# Mutations in a nanobody against a bacterial pyrophosphokinase

The target is bacterial 2-amino-4-hydroxy-6-hydroxymethyldihydropteridine pyrophosphokinase.

Target sequence: MWTRCIIALGSNLGDKRTNLNYALDRLEETSHIRVETRSSYRETDPVGYVDQPRFLNAAALLSTRLSPVDLLGAMQKIEADMGRQRTVIWGPRTIDLDLLFYGDSVVNTLELVLPHPGIQERLFVLDPLVEIASEWIHPVYKKSVYELRQELIAWIIRHHGNRSADYADYRRL

Starting nanobody (VHH), numbered sequentially along the chain: QVQLVETGGGLVQPGGSLRLSCTASGFPVSPVSMTWYRQAPGKQRELVAVIWALGNTTNYTDSVRGRFTISRDNTKNMVYLQMNSLKPEDTAVYYCNVMVLDSWGQGTQVTVSS

Backbone model:
Amino acid sequence: MWTRCIIALGSNLGDKRTNLNYALDRLEETSHIRVETRSSYRETDPVGYVDQPRFLNAAALLSTRLSPVDLLGAMQKIEADMGRQRTVIWGPRTIDLDLLFYGDSVVNTLELVLPHPGIQERLFVLDPLVEIASEWIHPVYKKSVYELRQELIAWIIRHHGNRSADYADYRRL
Amino acid sequence: QVQLVETGGGLVQPGGSLRLSCTASGFPVSPVSMTWYRQAPGKQRELVAVIWALGNTTNYTDSVRGRFTISRDNTKNMVYLQMNSLKPEDTAVYYCNVMVLDSWGQGTQVTVSS
Repeated sequence: MWTRCIIALGSNLGDKRTNLNYALDRLEETSHIRVETRSSYRETDPVGYVDQPRFLNAAALLSTRLSPVDLLGAMQKIEADMGRQRTVIWGPRTIDLDLLFYGDSVVNTLELVLPHPGIQERLFVLDPLVEIASEWIHPVYKKSVYELRQELIAWIIRHHGNRSADYADYRRL
Repeated sequence: QVQLVETGGGLVQPGGSLRLSCTASGFPVSPVSMTWYRQAPGKQRELVAVIWALGNTTNYTDSVRGRFTISRDNTKNMVYLQMNSLKPEDTAVYYCNVMVLDSWGQGTQVTVSS
């Protein structure tokens, strides 16, 4: 049985667009995985104190016959292969693949937490989700990803004391 | 004004325990995810533990799993890191962070040595 799921992708080193494209191609080449839709790619500032290159982020809607654990395993294999393949002269490149939703499943185990517990707090996740699946219902909050995004923006505005880099930069434009 | 202040660090022998505290002001800790990071000299800052807003679920980096416990006290607006069975490789400055605002404290030094 095919199940719709959503993943997040991120890259902050090397040719970021090529990294995201390659990861999506590897997913499409995997038996029992179909890439149905991908978002546009968005650059965001890194989170944290340490100076880092900007991230390129995206989300993708997939269909799969794989179980949640097996899908996570396939995604982790792609991450590992891209890390081992990226021994470059100027340093390592990073690809992050996160499983965000697997249908309406709610899982809370040592191996896997679904939906991903950080979705509602990350604009770099919610922005591409709204682009490709704005009406998708979070099975725990019982709210659409659109509603979650609007609520996060309102929360950041209310508590934007000294700053939130993500929102402050967004608002200046 | 958003502020995070870490306390509770110190010198401890291997196998010992410490409890770190993070006092938050300017926002409530309960509706947001809170994290602990650490940075050893000459190394990149690394994630140690997270307590997610969703369900108060927790997760840990592999090197501390089973030894460290993150928790929060919403009435005191504080986050804790209980560190047990400490090893020399746990020596670092530990930082509290509020994920959604990307705000950090100044850190507290933990040193594990005989």

All structures and binding outcomes described here are computed, and none has been measured.

## 1. W52Y

Under W52Y, predicted affinity for the target holds steady. In the binder's CDR2 loop, Trp52 rests against target His116, Pro117 and Gly118. Tyrosine keeps the last two but loses His116, while binder Val100 gains contact with target Leu152. A smaller aromatic ring appears sufficient for this target loop. The starting design remains the running best.

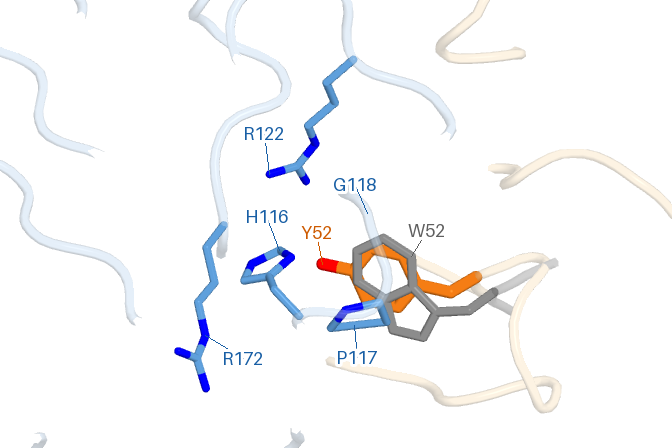
W52Y, with the old side chain in gray, the new one in orange and target residues, including His116, Pro117 and Gly118, in blue. Here and below, any dashes link polar atoms that lie close in one sampled model; the text goes by what most predictions agree on, which may be fewer bonds.

## 2. G55F

In short, G55F likely gives better binding. Gly55 in CDR2 has no side chain and no lasting target contact, whereas phenylalanine lies against target Val106, Asn108, Val113 and Val140. Covering this valine-rich patch with a nonpolar ring plausibly explains the gain. Binder Val2 and Leu54 also pick up target His159 and His138, respectively. This mutant becomes the running best.

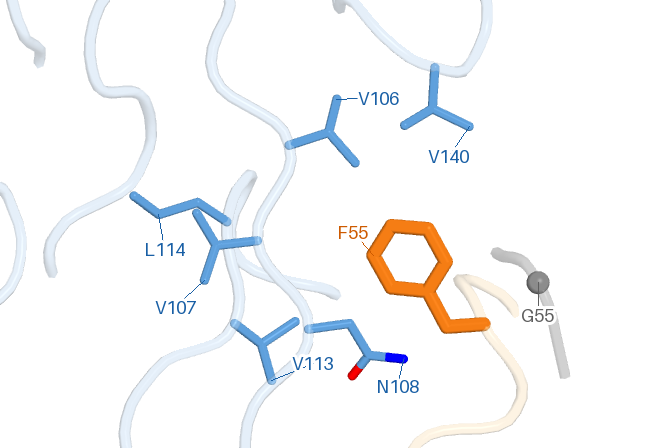
G55F with target Val106, Asn108, Val113 and Val140.

## 3. W52Y and V100A

If W52Y with V100A is tested, it should come out ahead of the running best. In this background, binder Trp52 touches target Trp90, Pro117, Gly118 and Arg122, and tyrosine retains only Pro117 and Gly118. In CDR3, Val100 sits against target Glu121, Leu152 and Trp155, which alanine merely grazes, along with Ile156. Binder Leu47 and Met99 lose target Ile89 and Trp90, respectively.

These thinner contacts do not explain the gain, and neither mutation can be credited alone. Both are carried forward with G55F.

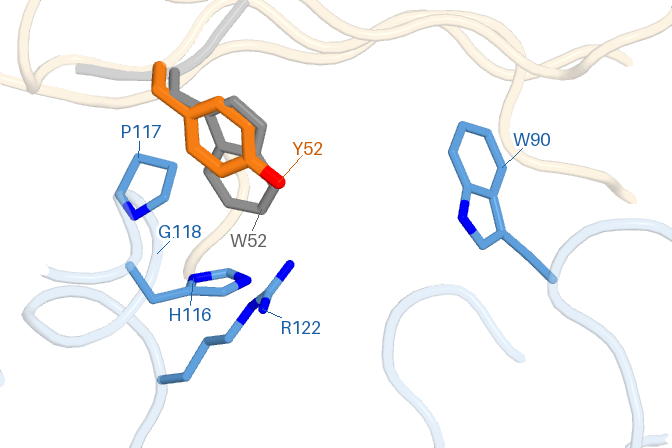
W52Y with target Trp90, Pro117, Gly118 and Arg122.

## 4. A53I and L54F

The computed verdict on A53I with L54F is greatly reduced binding. In CDR2, Ala53 brushes target Gln120, Glu121 and Tyr141, while Leu54 nestles against Pro117, Val140 and Tyr141. The mutant cannot be placed reliably on the target, so its contacts are unknown. Enlarging two neighbors at once may crowd the loop, and neither mutation is kept.

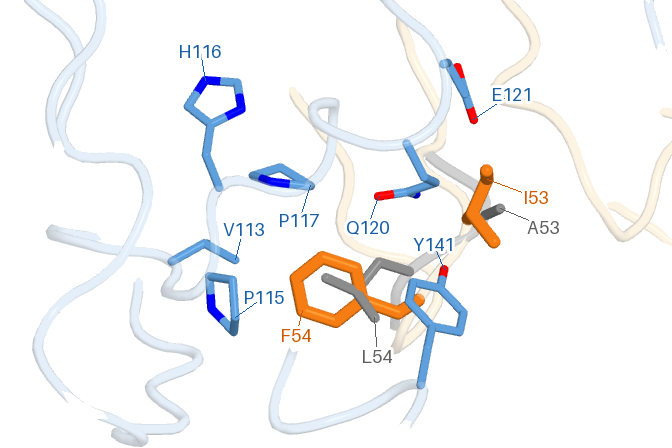
A53I and L54F with target Pro117, Gln120, Glu121 and Tyr141.

## 5. F55I and L101K

In the mutant carrying F55I and L101K, the binder's predicted hold on the target is far weaker. Isoleucine replaces the ring covering the target's valine patch, and lysine puts a charge where CDR3 Leu101 meets the target helix at Trp155 and Ile156. No dependable bound arrangement emerges. Either mutation could disrupt nonpolar packing, and both are dropped.

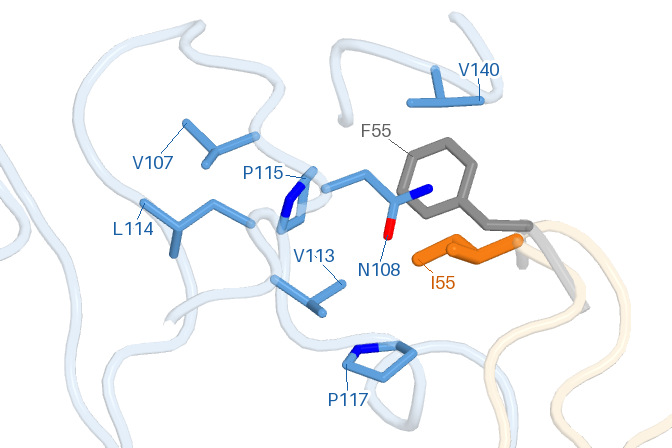
F55I, laid onto the earlier design's pose, with target Asn108, Val113 and Val140.

## 6. F55W

For the binder in complex with the target, F55W is predicted to be an affinity-neutral change. Tryptophan at this CDR2 position meets the same target residues as phenylalanine: Val106, Asn108, Val113 and Val140. The patch seems to accept a larger aromatic side chain without rewarding it. The running best keeps Phe55.

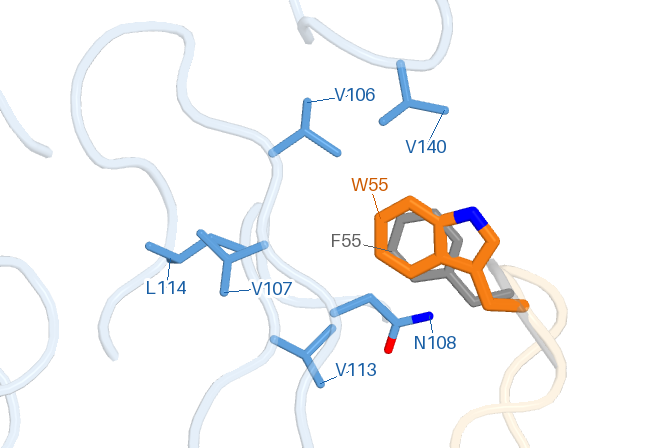
F55W with target Val106, Asn108, Val113 and Val140.

## 7. F27Y

Under F27Y, modelled affinity for the target goes down sharply. Phe27 in CDR1 leans on target Trp155. Tyrosine preserves that contact, adds a hydrogen bond to Trp155 and reaches target His159, which binder Leu101 now touches too. The added contacts do not account for the loss, although the hydroxyl may cost more to remove from water than its bond repays. Phe27 stays.

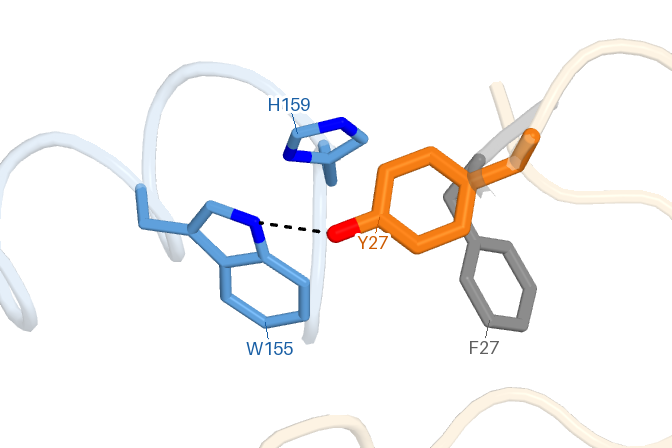
F27Y with target Trp155 and His159.

## 8. V32L and S103L

In short, V32L with S103L likely gives much worse binding. CDR1 residue 32 contacts target Trp155 as either valine or leucine, and CDR3 residue 103 has no stable target contact in either form. Binder Val98, however, loses Trp155. The longer Leu32 may disturb the packing around that ring, though an indirect effect of Leu103 cannot be excluded. Neither mutation is retained.

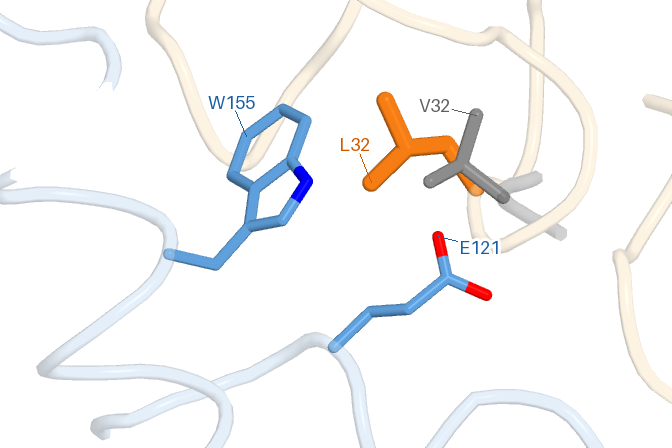
V32L with target Glu121 and Trp155.

## 9. L101F

If L101F is tested, it is expected to come out far behind the running best. Binder Leu101 fits against target Trp155 and Ile156, and phenylalanine leaves both for His160. Elsewhere, binder Tyr52 gains a hydrogen bond to target Arg122, and binder Met99 reaches target Leu152. These additions apparently cannot replace leucine's nonpolar fit on the helix, so Leu101 stays.

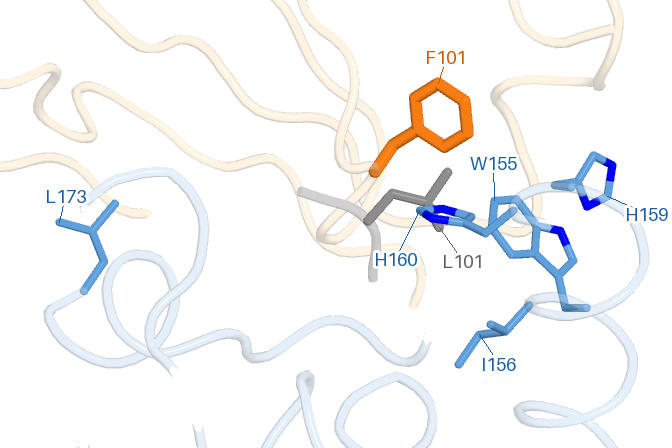
L101F with target Trp155, Ile156 and His160.

## 10. S33N and A100V

The predicted verdict on S33N with A100V is strongly reduced binding. Ser33 in CDR1 makes backbone and side-chain hydrogen bonds to target Glu121, and asparagine keeps these while adding packing. Restoring valine at binder position 100 firms up contact with target Trp155 and Ile156. The contacts alone do not explain the decline. Extra bulk near Glu121 may be unfavorable, but the two effects cannot be separated. The running best is unchanged.

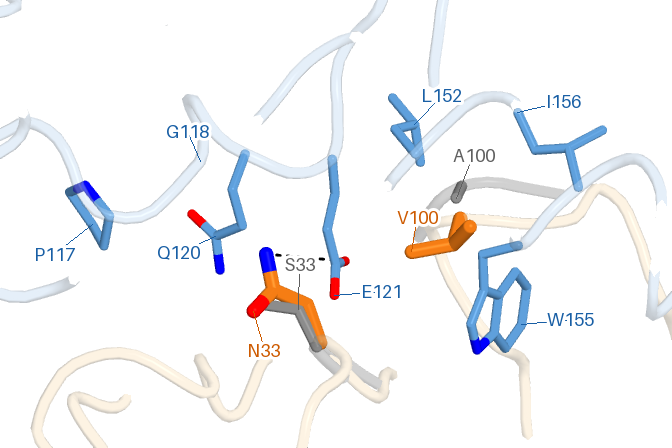
S33N and A100V with target Glu121, Leu152, Trp155 and Ile156.

## 11. L101Y

In the L101Y mutant, the binder's hold on the target is computed to be much weaker. Tyrosine replaces the CDR3 leucine lying against target Trp155 and Ile156, and the resulting complex is too uncertain to assign contacts. Together with L101F, this suggests that a rigid aromatic ring suits this part of the helix poorly. Leu101 is retained.

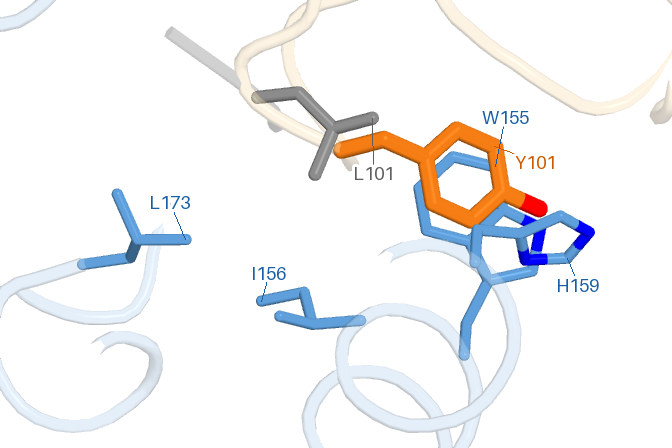
L101Y, laid onto the earlier design's pose, with target Trp155, Ile156 and His159.

## 12. G26Q and Y52F

For the complex, G26Q with Y52F is predicted to be a strongly affinity-reducing change. Gly26 in CDR1 only skims target His159, while binder Tyr52 lies on target Pro117 and Gly118. The mutant has no well-defined position on the target. The loss of glycine's backbone freedom or of tyrosine's hydroxyl could be responsible, and neither mutation is carried forward.

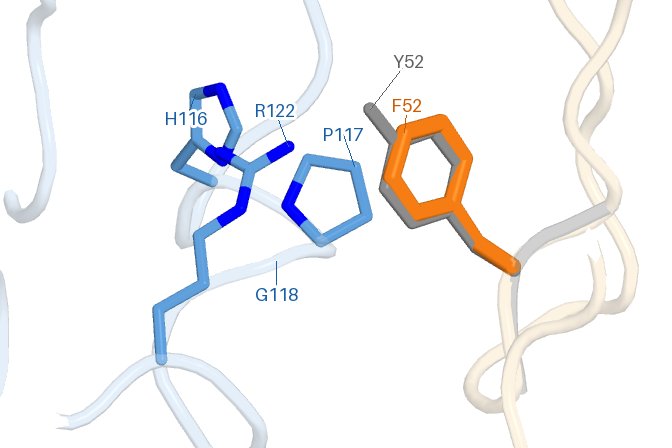
Y52F, laid onto the earlier design's pose, with target Pro117, Gly118 and Arg122.

## 13. F55T

Under F55T, predicted affinity for the target falls steeply. Binder Phe55 covers target Val106, Asn108, Val113 and Val140, whereas threonine makes only glancing contact with Asn108, Val113 and Pro117. A short, partly polar side chain probably leaves much of the nonpolar patch uncovered. Phe55 stays.

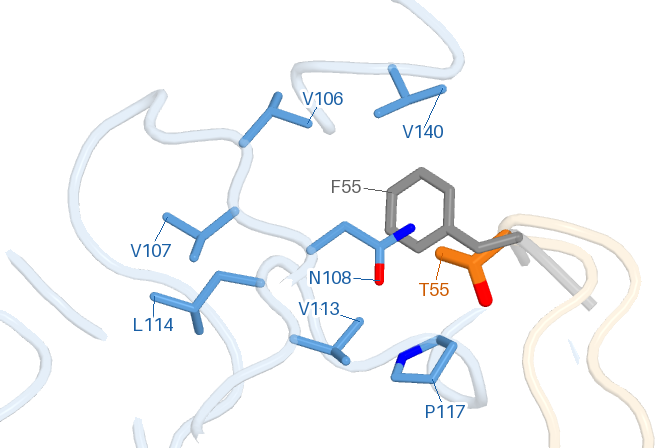
F55T with target Val106, Asn108, Val113, Pro117 and Val140.

## 14. Y52N and D102Q

In short, Y52N with D102Q likely gives far worse binding. Without its ring, binder residue 52 keeps target Pro117 but loses Gly118. In CDR3, Asp102 lightly touches target Gly48, while glutamine instead rests on target Ala165 and hydrogen-bonds to its backbone. The binder also shifts on the target, so the loss may reflect a wider rearrangement. Both mutations are dropped.

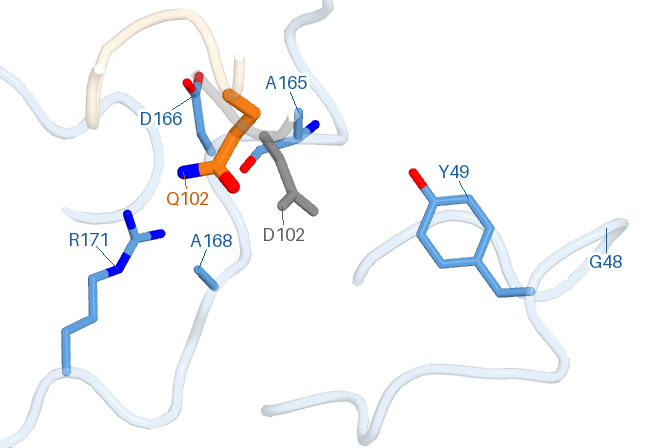
D102Q with target Gly48, Tyr49 and Ala165.

## 15. A53H

If A53H is tested, it should come out level with the running best. Ala53 in CDR2 is in faint contact with target Gln120, Glu121 and Tyr141. Histidine settles against Tyr141 and forms a hydrogen bond with it, but the cost of partly burying a polar ring may cancel that benefit. The running best keeps Ala53.

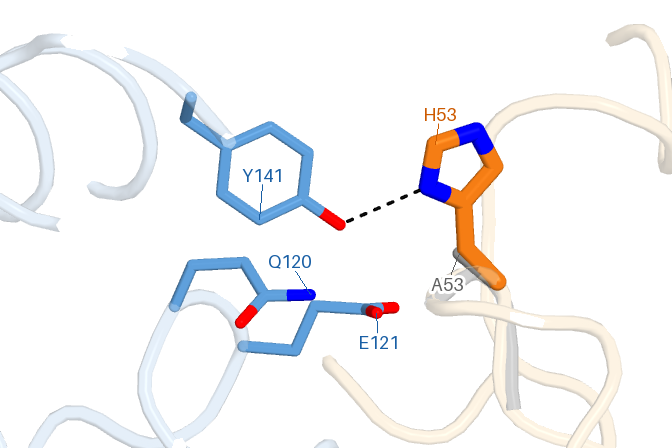
A53H with target Gln120, Glu121 and Tyr141.

## 16. F55L

The computed verdict on F55L is reduced binding. Leucine at this CDR2 position keeps target Asn108 but loses phenylalanine's contacts with Val106, Val113 and Val140. The penalty is smaller than with threonine, yet nonpolar character alone seems insufficient. Spanning the patch probably takes the broad face that phenylalanine and tryptophan share. Phe55 is retained.

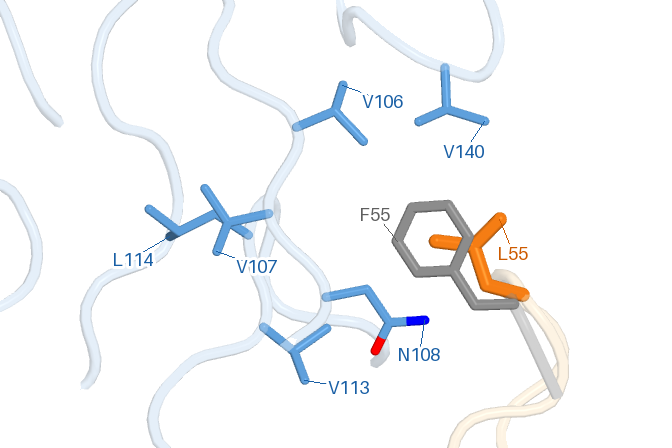
F55L with target Val106, Asn108, Val113 and Val140.

## 17. G26E and V98F

In the mutant carrying G26E and V98F, the binder's modelled hold on the target is far weaker. Binder Gly26 grazes target His159, and Val98 in CDR3 abuts target Trp155. Neither replacement maintains a target contact, and the binder moves to a different position. A charged, less flexible residue in CDR1 or a bulky ring in CDR3 could each unsettle the fit against the helix. Neither is kept.

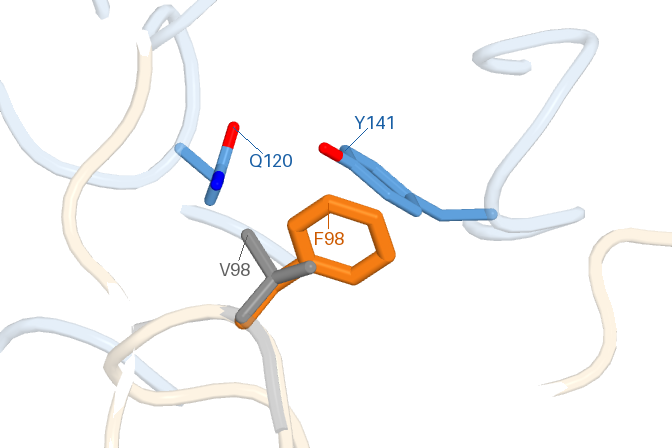
V98F, with the old binder laid onto the new pose, and target Gln120 and Tyr141.

## Final design and what the target favors

The overall best design comes from mutant 3 and carries W52Y, G55F and V100A. It is predicted to bind far better than the starting design, and its interface is modelled with confidence.

Final sequence: QVQLVETGGGLVQPGGSLRLSCTASGFPVSPVSMTWYRQAPGKQRELVAVIYALFNTTNYTDSVRGRFTISRDNTKNMVYLQMNSLKPEDTAVYYCNVMALDSWGQGTQVTVSS

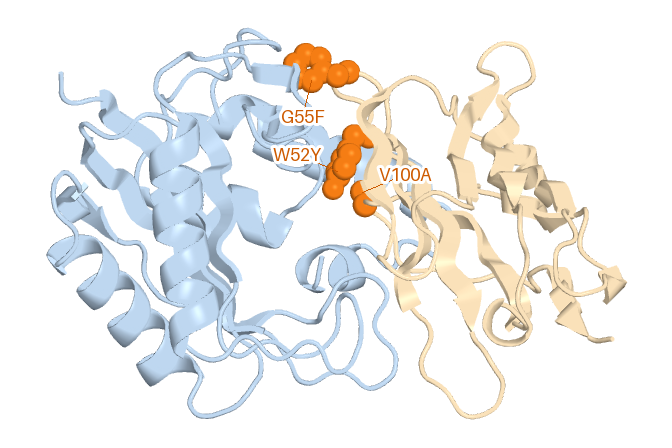
The whole final complex, with the target in pale blue, the binder in pale orange and the side chains that differ from the start as orange spheres.

In CDR2, the predictions most clearly favor an aromatic side chain at position 55, covering target Val106, Asn108, Val113 and Val140. Phenylalanine and tryptophan serve about equally, while glycine, leucine and threonine fare worse. Beside it, binder Leu54 meets target Pro117, Val140 and Tyr141, and position 52 accepts tyrosine or tryptophan against target Pro117 and Gly118. Position 53 tolerates alanine or histidine.

Around target Trp155, the predictions favor a nonpolar cluster of binder Phe27, Val32, Val98 and Leu101, with the leucine also reaching target Ile156. The best design has a small alanine at position 100 and keeps Ser33 hydrogen-bonded to target Glu121, although neither position is varied alone. Binder Met99 touches target Arg122, and framework residues Val2, Tyr37, Gln44 and Leu47 meet target His159, Gly48, Asp51 and Trp90, respectively.

The predictions argue against removing the ring at binder position 55, adding a ring at 101 or adding a hydroxyl to Phe27. Larger residues at 26, 32, 33, 54 and 98, and phenylalanine or asparagine at 52, also look unfavorable, but that evidence comes only from paired mutations. No mutant that adds a hydrogen bond improves predicted binding, so this target appears to reward well-fitted nonpolar surface more than extra polar contacts.